The chemical problem at this site is to cover exposed hydrocarbon without stranding the polar groups around it. The target, a bacterial protein containing a secretion system C-terminal sorting domain, presents strands and loops in which isoleucine, leucine and valine side chains lie close to positive charges and backbone hydrogen-bonding groups.

Target sequence: MDAEVPEKFYLSQNYPNPFNPATKIDFTLPEKQMITLRVYNILGEMVQEIVNEEKPAGSYSVTFDASNLPSGVYIYRLQTPGFTQNRKMTFLK

The starting minibinder, 92 residues long: QKKYSEKDKLKILTKEQLKIILDMIIISLNEGGEIIYEDGYPNIYANDPKLRDEFLKFFKENLEKRPGAYNISDKQYEFYVDQVVDFIKEQQ

At the start, the binder's first helix lies across target Ile42, Leu43 and Ile75 and makes polar contacts with target Arg77, Asn86 and Lys88. Its second helix also leans on target Ile42. All structures and binding effects here are computed, not measured, so they may be mistaken. Each variant is compared with the parent sequence, meaning the best design up to that point.

## Gln17→Asp and Arg66→Met

For the Gln17→Asp, Arg66→Met variant, binding to the target probably deteriorates sharply. Binder Gln17, in the first helix, normally hydrogen-bonds to the backbone of target Leu43 and rests on target Gly44, while loop residue Arg66 only grazes the target. The variant has no reliable bound arrangement. Aspartate is shorter than glutamine and has no side-chain donor, which may explain the loss, though the edits are not separated.

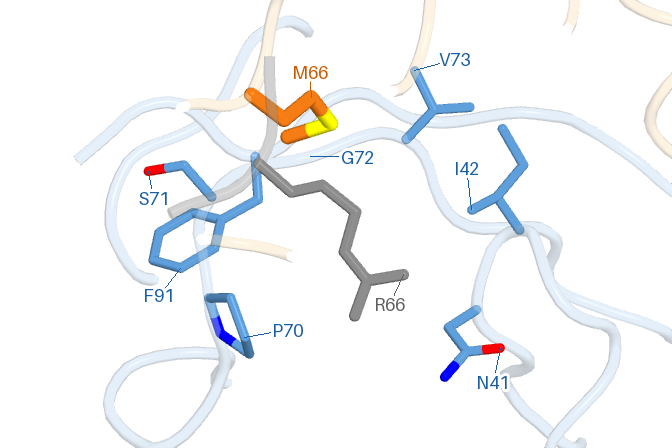
Arg66→Met near target Ile42, Pro70 and Ser71, with the variant overlaid on the earlier pose, the old side chain gray, the new one orange and target residues blue. In every panel, a dashed line is a polar contact in that particular model; some don't hold up in repeat predictions, and the text doesn't count them.

## Gly32→Lys and Arg66→Ser

With Gly32→Lys and Arg66→Ser, predicted target binding is enhanced. Binder Ser66 hydrogen-bonds to the backbone of target Ser71, a job that plausibly suits a small hydroxyl better than a long, mobile arginine. Lys32, in the first helix, makes no lasting contact, and the glycine hardly did either.

Elsewhere, binder Glu31 gains a salt bridge to target Lys88, Phe59 meets target Ile42, and Ala69 meets target Pro70. Binder Glu34, Tyr37 and Leu63 lose contacts with target Arg87, Thr84 and Leu43, respectively. Both edits carry forward.

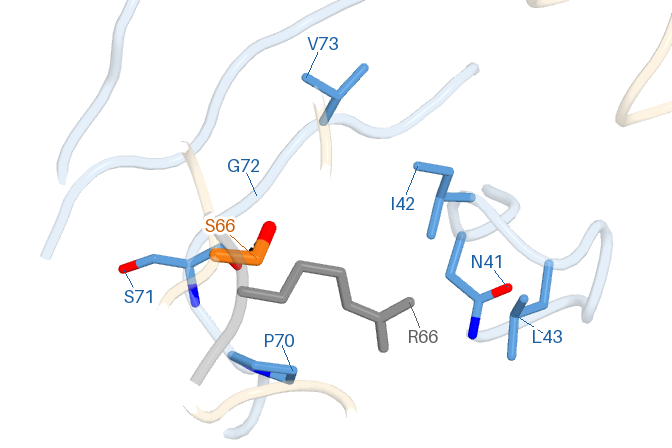
Arg66→Ser beside target Pro70, Ser71 and Gly72.

## Glu16→Ser and Ile20→Tyr

Here is the prediction for Glu16→Ser with Ile20→Tyr: binding is far down. In the parent's first helix, Glu16 pairs with target Arg77, and Ile20 sits against target Tyr40, Gly44 and Arg77. The variant finds no dependable placement. Serine removes the charge and tyrosine may crowd the site, so either could be responsible.

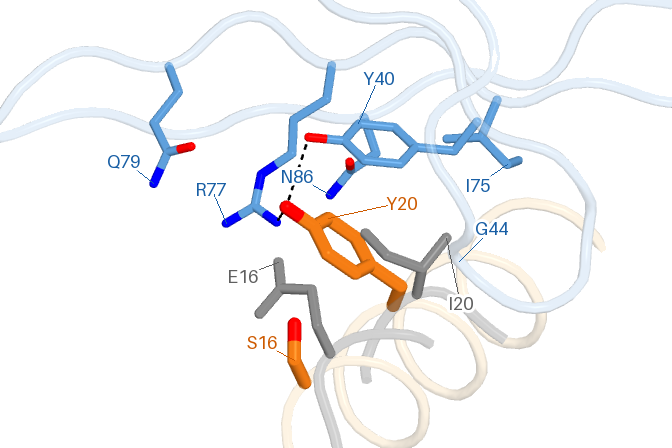
Glu16→Ser and Ile20→Tyr near target Tyr40, Gly44 and Arg77.

## Ala69→Trp and Tyr70→Met

Relative to the parent sequence, Ala69→Trp with Tyr70→Met weakens the modelled association. In this binder loop, Trp69 trades alanine's contact with target Pro70 for target Asn41, Ile42 and Leu43. Met70 loses the tyrosine's hold on target Ile42 and Leu43, and binder Ser66 switches its backbone partner from target Ser71 to Val73. A ring at the neighboring position apparently cannot replace the original arrangement.

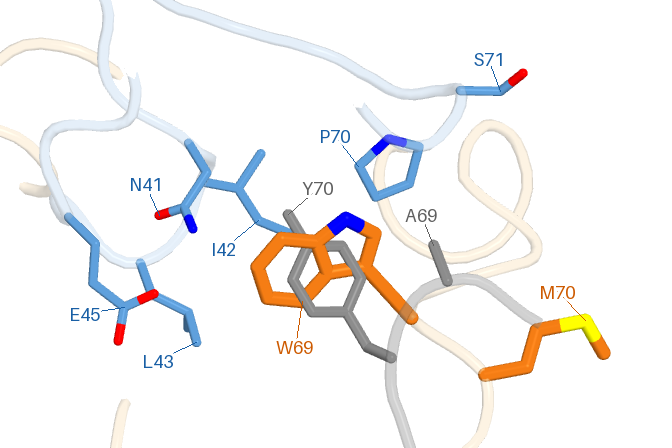
Ala69→Trp and Tyr70→Met near target Ile42, Leu43 and Pro70.

## Gln17→His and Asn62→Leu

The predicted affinity conferred by Gln17→His and Asn62→Leu trails that of the parent sequence. Binder His17 lies against target Gly44 and Glu45 but lacks glutamine's backbone hydrogen bond. Leu62, in the second helix, touches target Ile42 and Val73 just as asparagine does. Binder Ser66 also loses its hydrogen bond, and Tyr70 leaves target Leu43. The added hydrocarbon seems not to repay these losses.

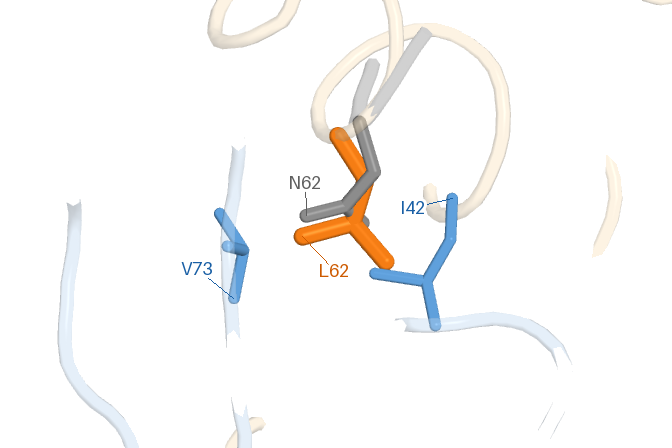
Asn62→Leu against target Ile42 and Val73.

## Gln17→Val and Glu31→Lys

The Gln17→Val, Glu31→Lys variant is expected to lose much of its affinity. No convincing complex emerges. Valine cannot reproduce binder Gln17's hydrogen bond, and Lys31 puts a positive charge where the first helix had paired with target Lys88. Both are plausible liabilities.

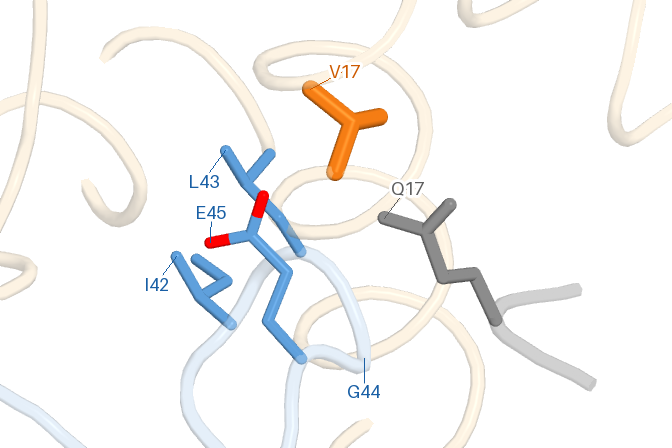
Gln17→Val near target Leu43, Gly44 and Glu45, with the variant overlaid on the earlier pose.

## Glu31→Tyr and Tyr70→Lys

For the Glu31→Tyr, Tyr70→Lys variant, binding probably deteriorates. Neither new side chain keeps a stable contact, so the salt bridge to target Lys88 and the ring's cover over target Ile42 and Leu43 both disappear. The binder shifts, bringing Gln17 against target Glu45 while Phe59, Ser66 and Ala69 lose their contacts. Lysine is presumably a poor partner for the hydrophobic patch, but the missing charge pair could matter as much.

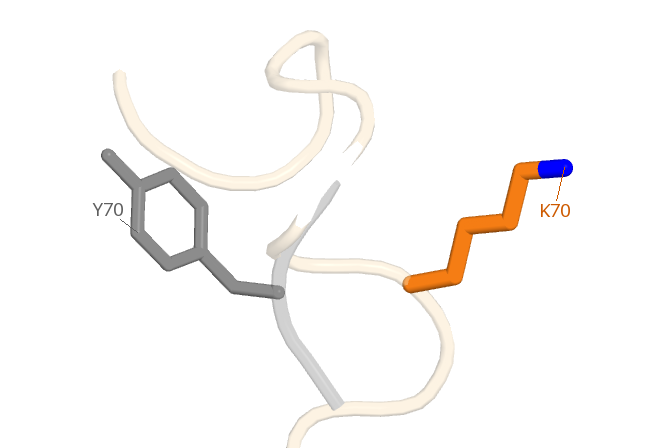
Tyr70→Lys, with the old binder overlaid on the new pose and no target residue near enough to draw.

## Glu16→Gln and Phe59→Glu

With Glu16→Gln and Phe59→Glu, predicted binding is greatly diminished. Binder Gln16 gives up the salt bridge to target Arg77 and merely brushes target Tyr40. In the second helix, Glu59 loses the ring's contact with target Ile42. A carboxylate is costly to strip of water, which may keep it off that nonpolar side chain.

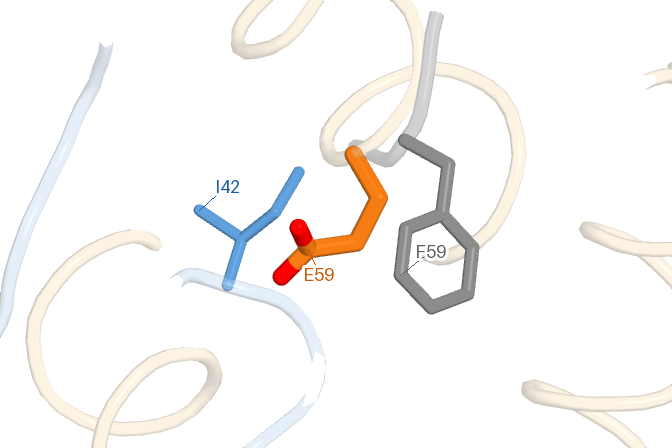
Phe59→Glu beside target Ile42.

## Met24→Ile and Lys65→Met

The computed call for Met24→Ile with Lys65→Met is that binding stays about flat. In the binder's first helix, Ile24 keeps target Ile75 but loses the contact that the longer methionine makes with target Ile42. In the second, Met65 settles on target Ser71 and Gly72, which lysine only skims. The edits may cancel, or both may matter little. The parent sequence stays.

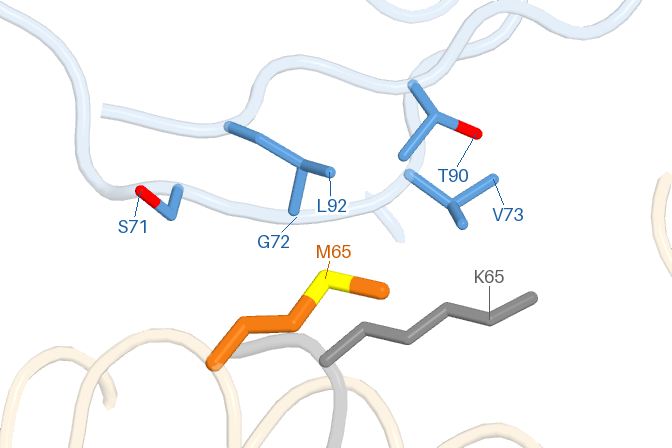
Lys65→Met near target Ser71, Gly72 and Val73.

## Ile21→Phe and Met24→Leu

Relative to the parent sequence, Ile21→Phe with Met24→Leu severely weakens the predicted association. The parent's first helix sets Ile21 on target Leu43 and Met24 on target Ile42 and Ile75, whereas the variant has no trustworthy pose. Both replacements are hydrophobic, so shape is the likely problem. Isoleucine was tolerated at binder position 24, which casts some suspicion on the bulky Phe21 without clearing leucine.

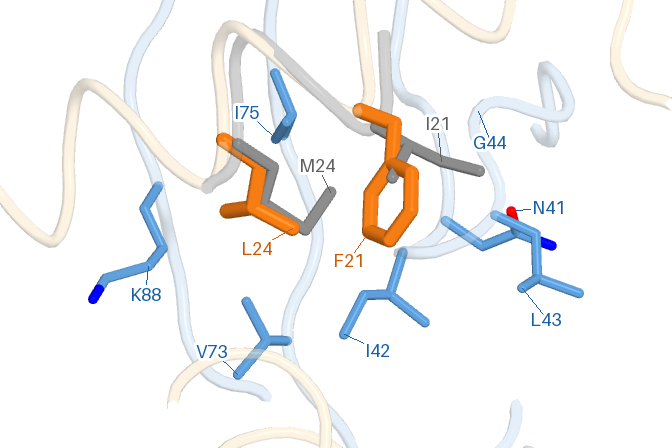
Ile21→Phe and Met24→Leu near target Ile42, Leu43 and Ile75.

## Glu34→Ile and Tyr80→Ile

The modelled affinity conferred by Glu34→Ile and Tyr80→Ile exceeds that of the parent sequence. Binder loop position 34 has no steady contact before or after, and Ile80, in the third helix, only grazes target Leu43, where tyrosine had rested. The gains appear elsewhere: binder Ile21 adds target Gly44, and Met24 adds target Val73 and Tyr74. Perhaps the first helix seats better, but the edited residues' own contacts do not explain the result. Both edits join the parent sequence.

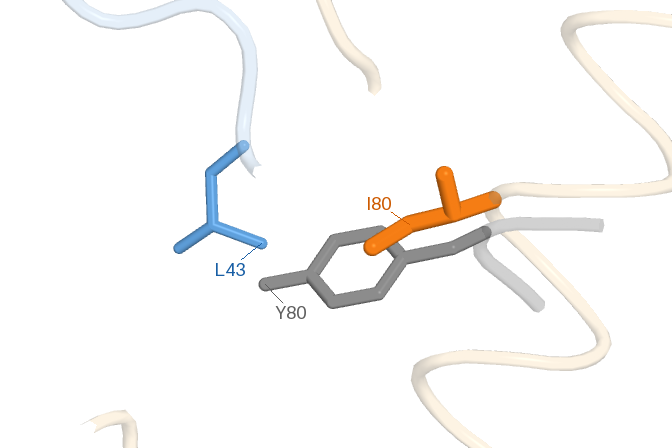
Tyr80→Ile beside target Leu43.

## Ile20→Val and Phe59→Met

The Ile20→Val, Phe59→Met variant loses predicted affinity. Binder Val20 still meets target Tyr40 and Gly44, though with one carbon fewer. Met59 scarcely reaches target Ile42, on which phenylalanine had packed. Being nonpolar may not suffice if a side chain fills the space less well.

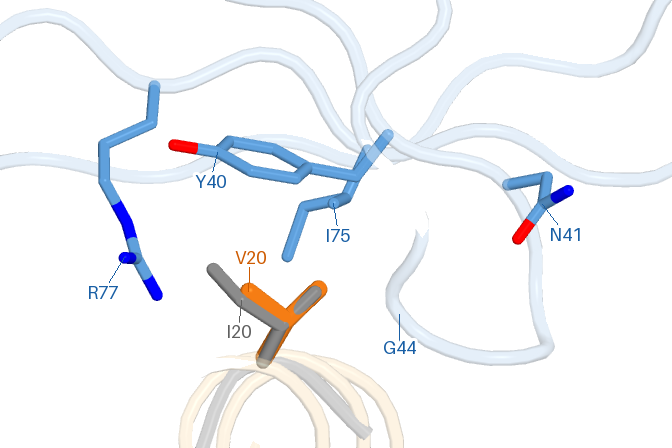
Ile20→Val near target Tyr40, Gly44 and Ile75.

## Glu16→Leu and Ile21→Gln

For the Glu16→Leu, Ile21→Gln variant, binding probably deteriorates badly. No credible bound pose is found. Binder Glu16 only brushes target Tyr40 in this parent, but leucine removes any attraction to the nearby target Arg77. Gln21 brings a polar amide to where isoleucine covers target Leu43 and Gly44, likely a poor exchange.

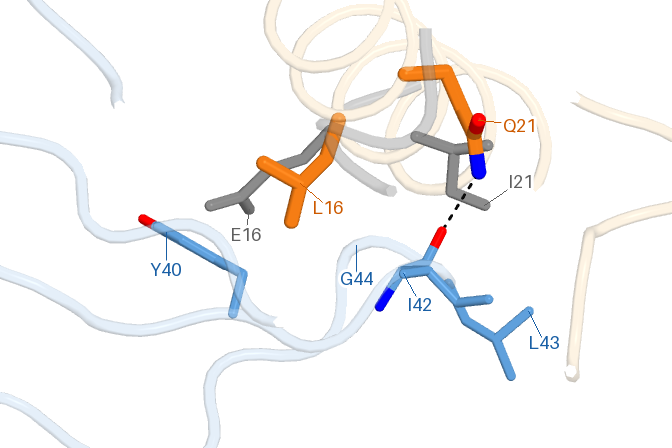
Glu16→Leu and Ile21→Gln near target Tyr40, Leu43 and Gly44.

## Glu16→Asp and Ser28→Arg

With Glu16→Asp and Ser28→Arg, computed binding is strongly diminished. Binder Asp16 keeps the charge but makes no sustained contact. Arg28, further along the first helix, loses serine's hydrogen bond to target Lys88 and may be repelled by it. Binder Asp23 gains packing against target Asn86, while Met24 loses target Tyr74. With Arg28 present, the loss cannot be pinned on aspartate's shorter reach.

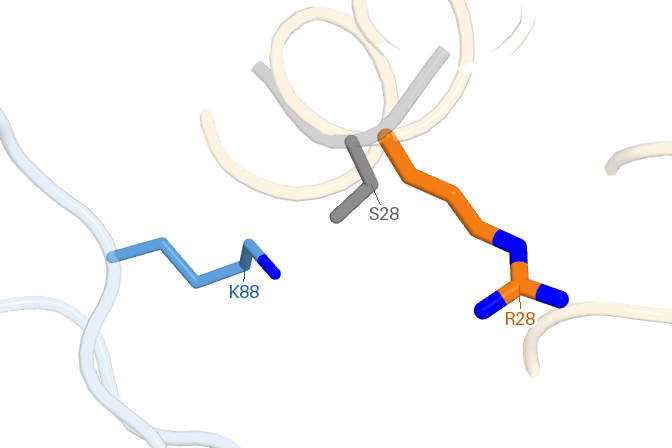
Ser28→Arg beside target Lys88.

## Ile20→Glu and Tyr70→Met

The forecast for Ile20→Glu with Tyr70→Met is that binding is sharply down. In the parent, binder Ile20 covers target Tyr40 and Gly44, and binder Tyr70 spans target Asn41, Ile42, Leu43 and Pro70. The variant cannot be placed with confidence. It puts a charge into one packing site and removes the ring from another, and either could be damaging.

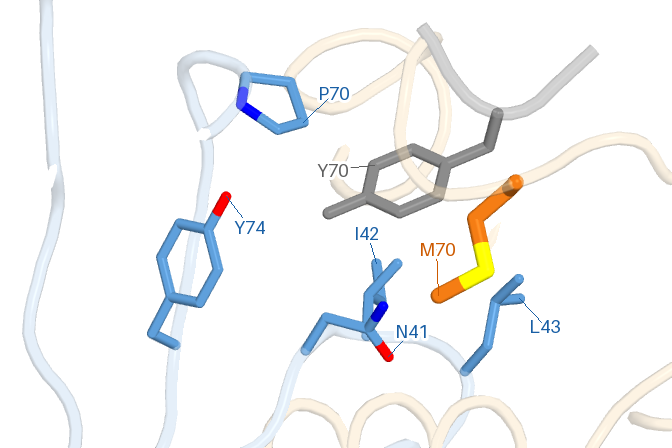
Tyr70→Met near target Ile42, Leu43 and Pro70, with the variant overlaid on the earlier pose.

## Phe59→Tyr and Asn62→Gln

Relative to the parent sequence, Phe59→Tyr with Asn62→Gln strengthens the predicted association. Binder Tyr59 stays on target Ile42 and adds a hydrogen bond to its backbone. Gln62 stays on target Ile42 and Val73 and hydrogen-bonds to the backbone of Val73. The added hydroxyl and the longer amide seem to satisfy polar groups without sacrificing packing, though their shares are unknown.

Binder Ile20 also trades target Gly44 for Ile75, Ser28 packs against target Lys88, and Phe58 leaves target Ile42. Both edits are kept.

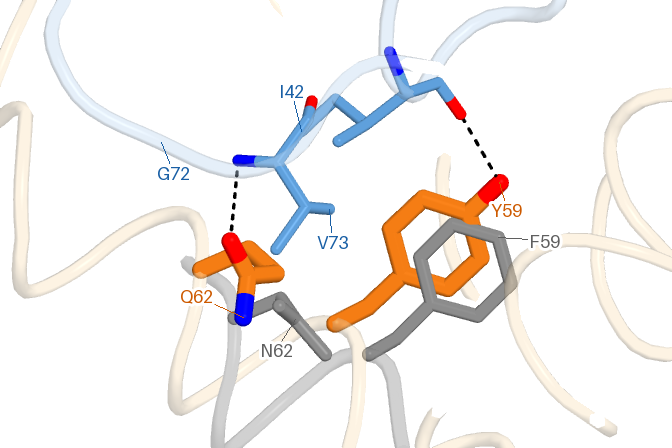
Phe59→Tyr and Asn62→Gln near target Ile42, Gly72 and Val73.

## Ile36→Val and Val85→Ala

The expected affinity conferred by Ile36→Val and Val85→Ala trails that of the parent sequence. Neither binder position, one in a loop and one in the third helix, holds the target before or after. Binder Gln17 regains its backbone hydrogen bond, and Ile20 and Ile27 pick up target Gly44 and Asn86, while Ile21 and Ser28 lose packing on target Gly44 and Lys88. These exchanges offer no clear explanation, although smaller side chains might loosen the binder's own fold.

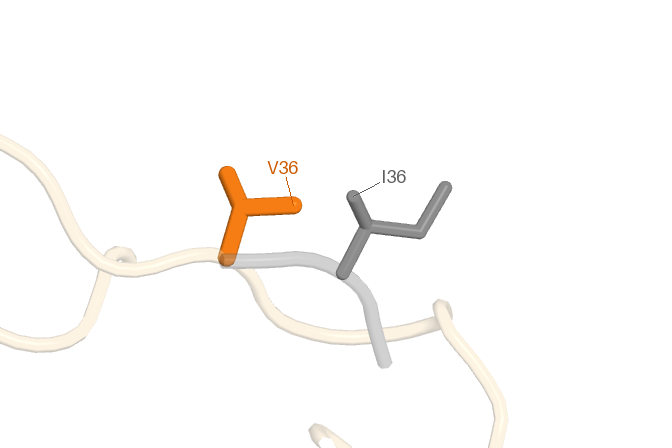
Ile36→Val, with no target residue near enough to draw.

## What this target wants

The best design carries Gly32→Lys, Glu34→Ile, Phe59→Tyr, Asn62→Gln, Arg66→Ser and Tyr80→Ile. It is predicted to bind far better than the starting design, with a confidently modelled interface.

Final sequence: QKKYSEKDKLKILTKEQLKIILDMIIISLNEKGIIIYEDGYPNIYANDPKLRDEFLKFYKEQLEKSPGAYNISDKQYEFIVDQVVDFIKEQQ

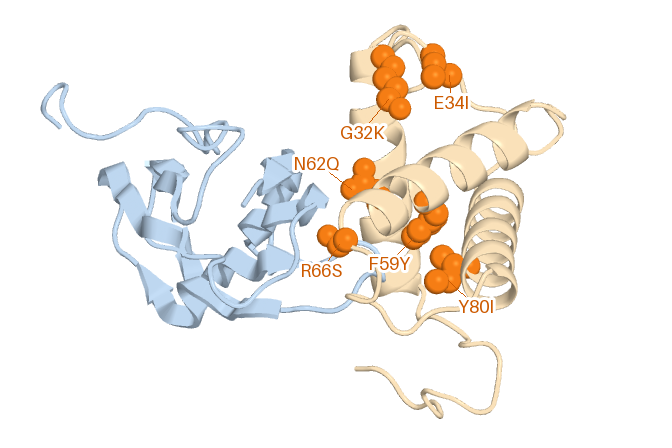
The final complex, with the target pale blue, the binder pale orange and side chains that differ from the start as orange spheres.

The predictions favor close-fitting hydrophobic cover over target Tyr40, Ile42, Leu43, Val73 and Ile75. Binder Ile20, Ile21 and Met24 supply it from the first helix, with some latitude at position 24, and aromatic rings at 58, 59 and 70 complete it. Around this patch, they favor side chains that reach the target's backbone: binder Tyr59 to Ile42, Gln62 to Val73 and Ser66 to Ser71.

At the edges, the favored arrangement pairs binder Glu16 with target Arg77, Glu31 with target Lys88 and Asp23 with target Asn86. It also keeps Gln17 against target Gly44 and the small Ser28 beside target Lys88.

Because the edits come in pairs, the warnings about individual positions are inferences. The predictions argue against positive charges facing target Lys88, replacing binder Glu16 or Gln17, polar or bulky residues at binder positions 20 and 21, and removing the rings at 59 and 70.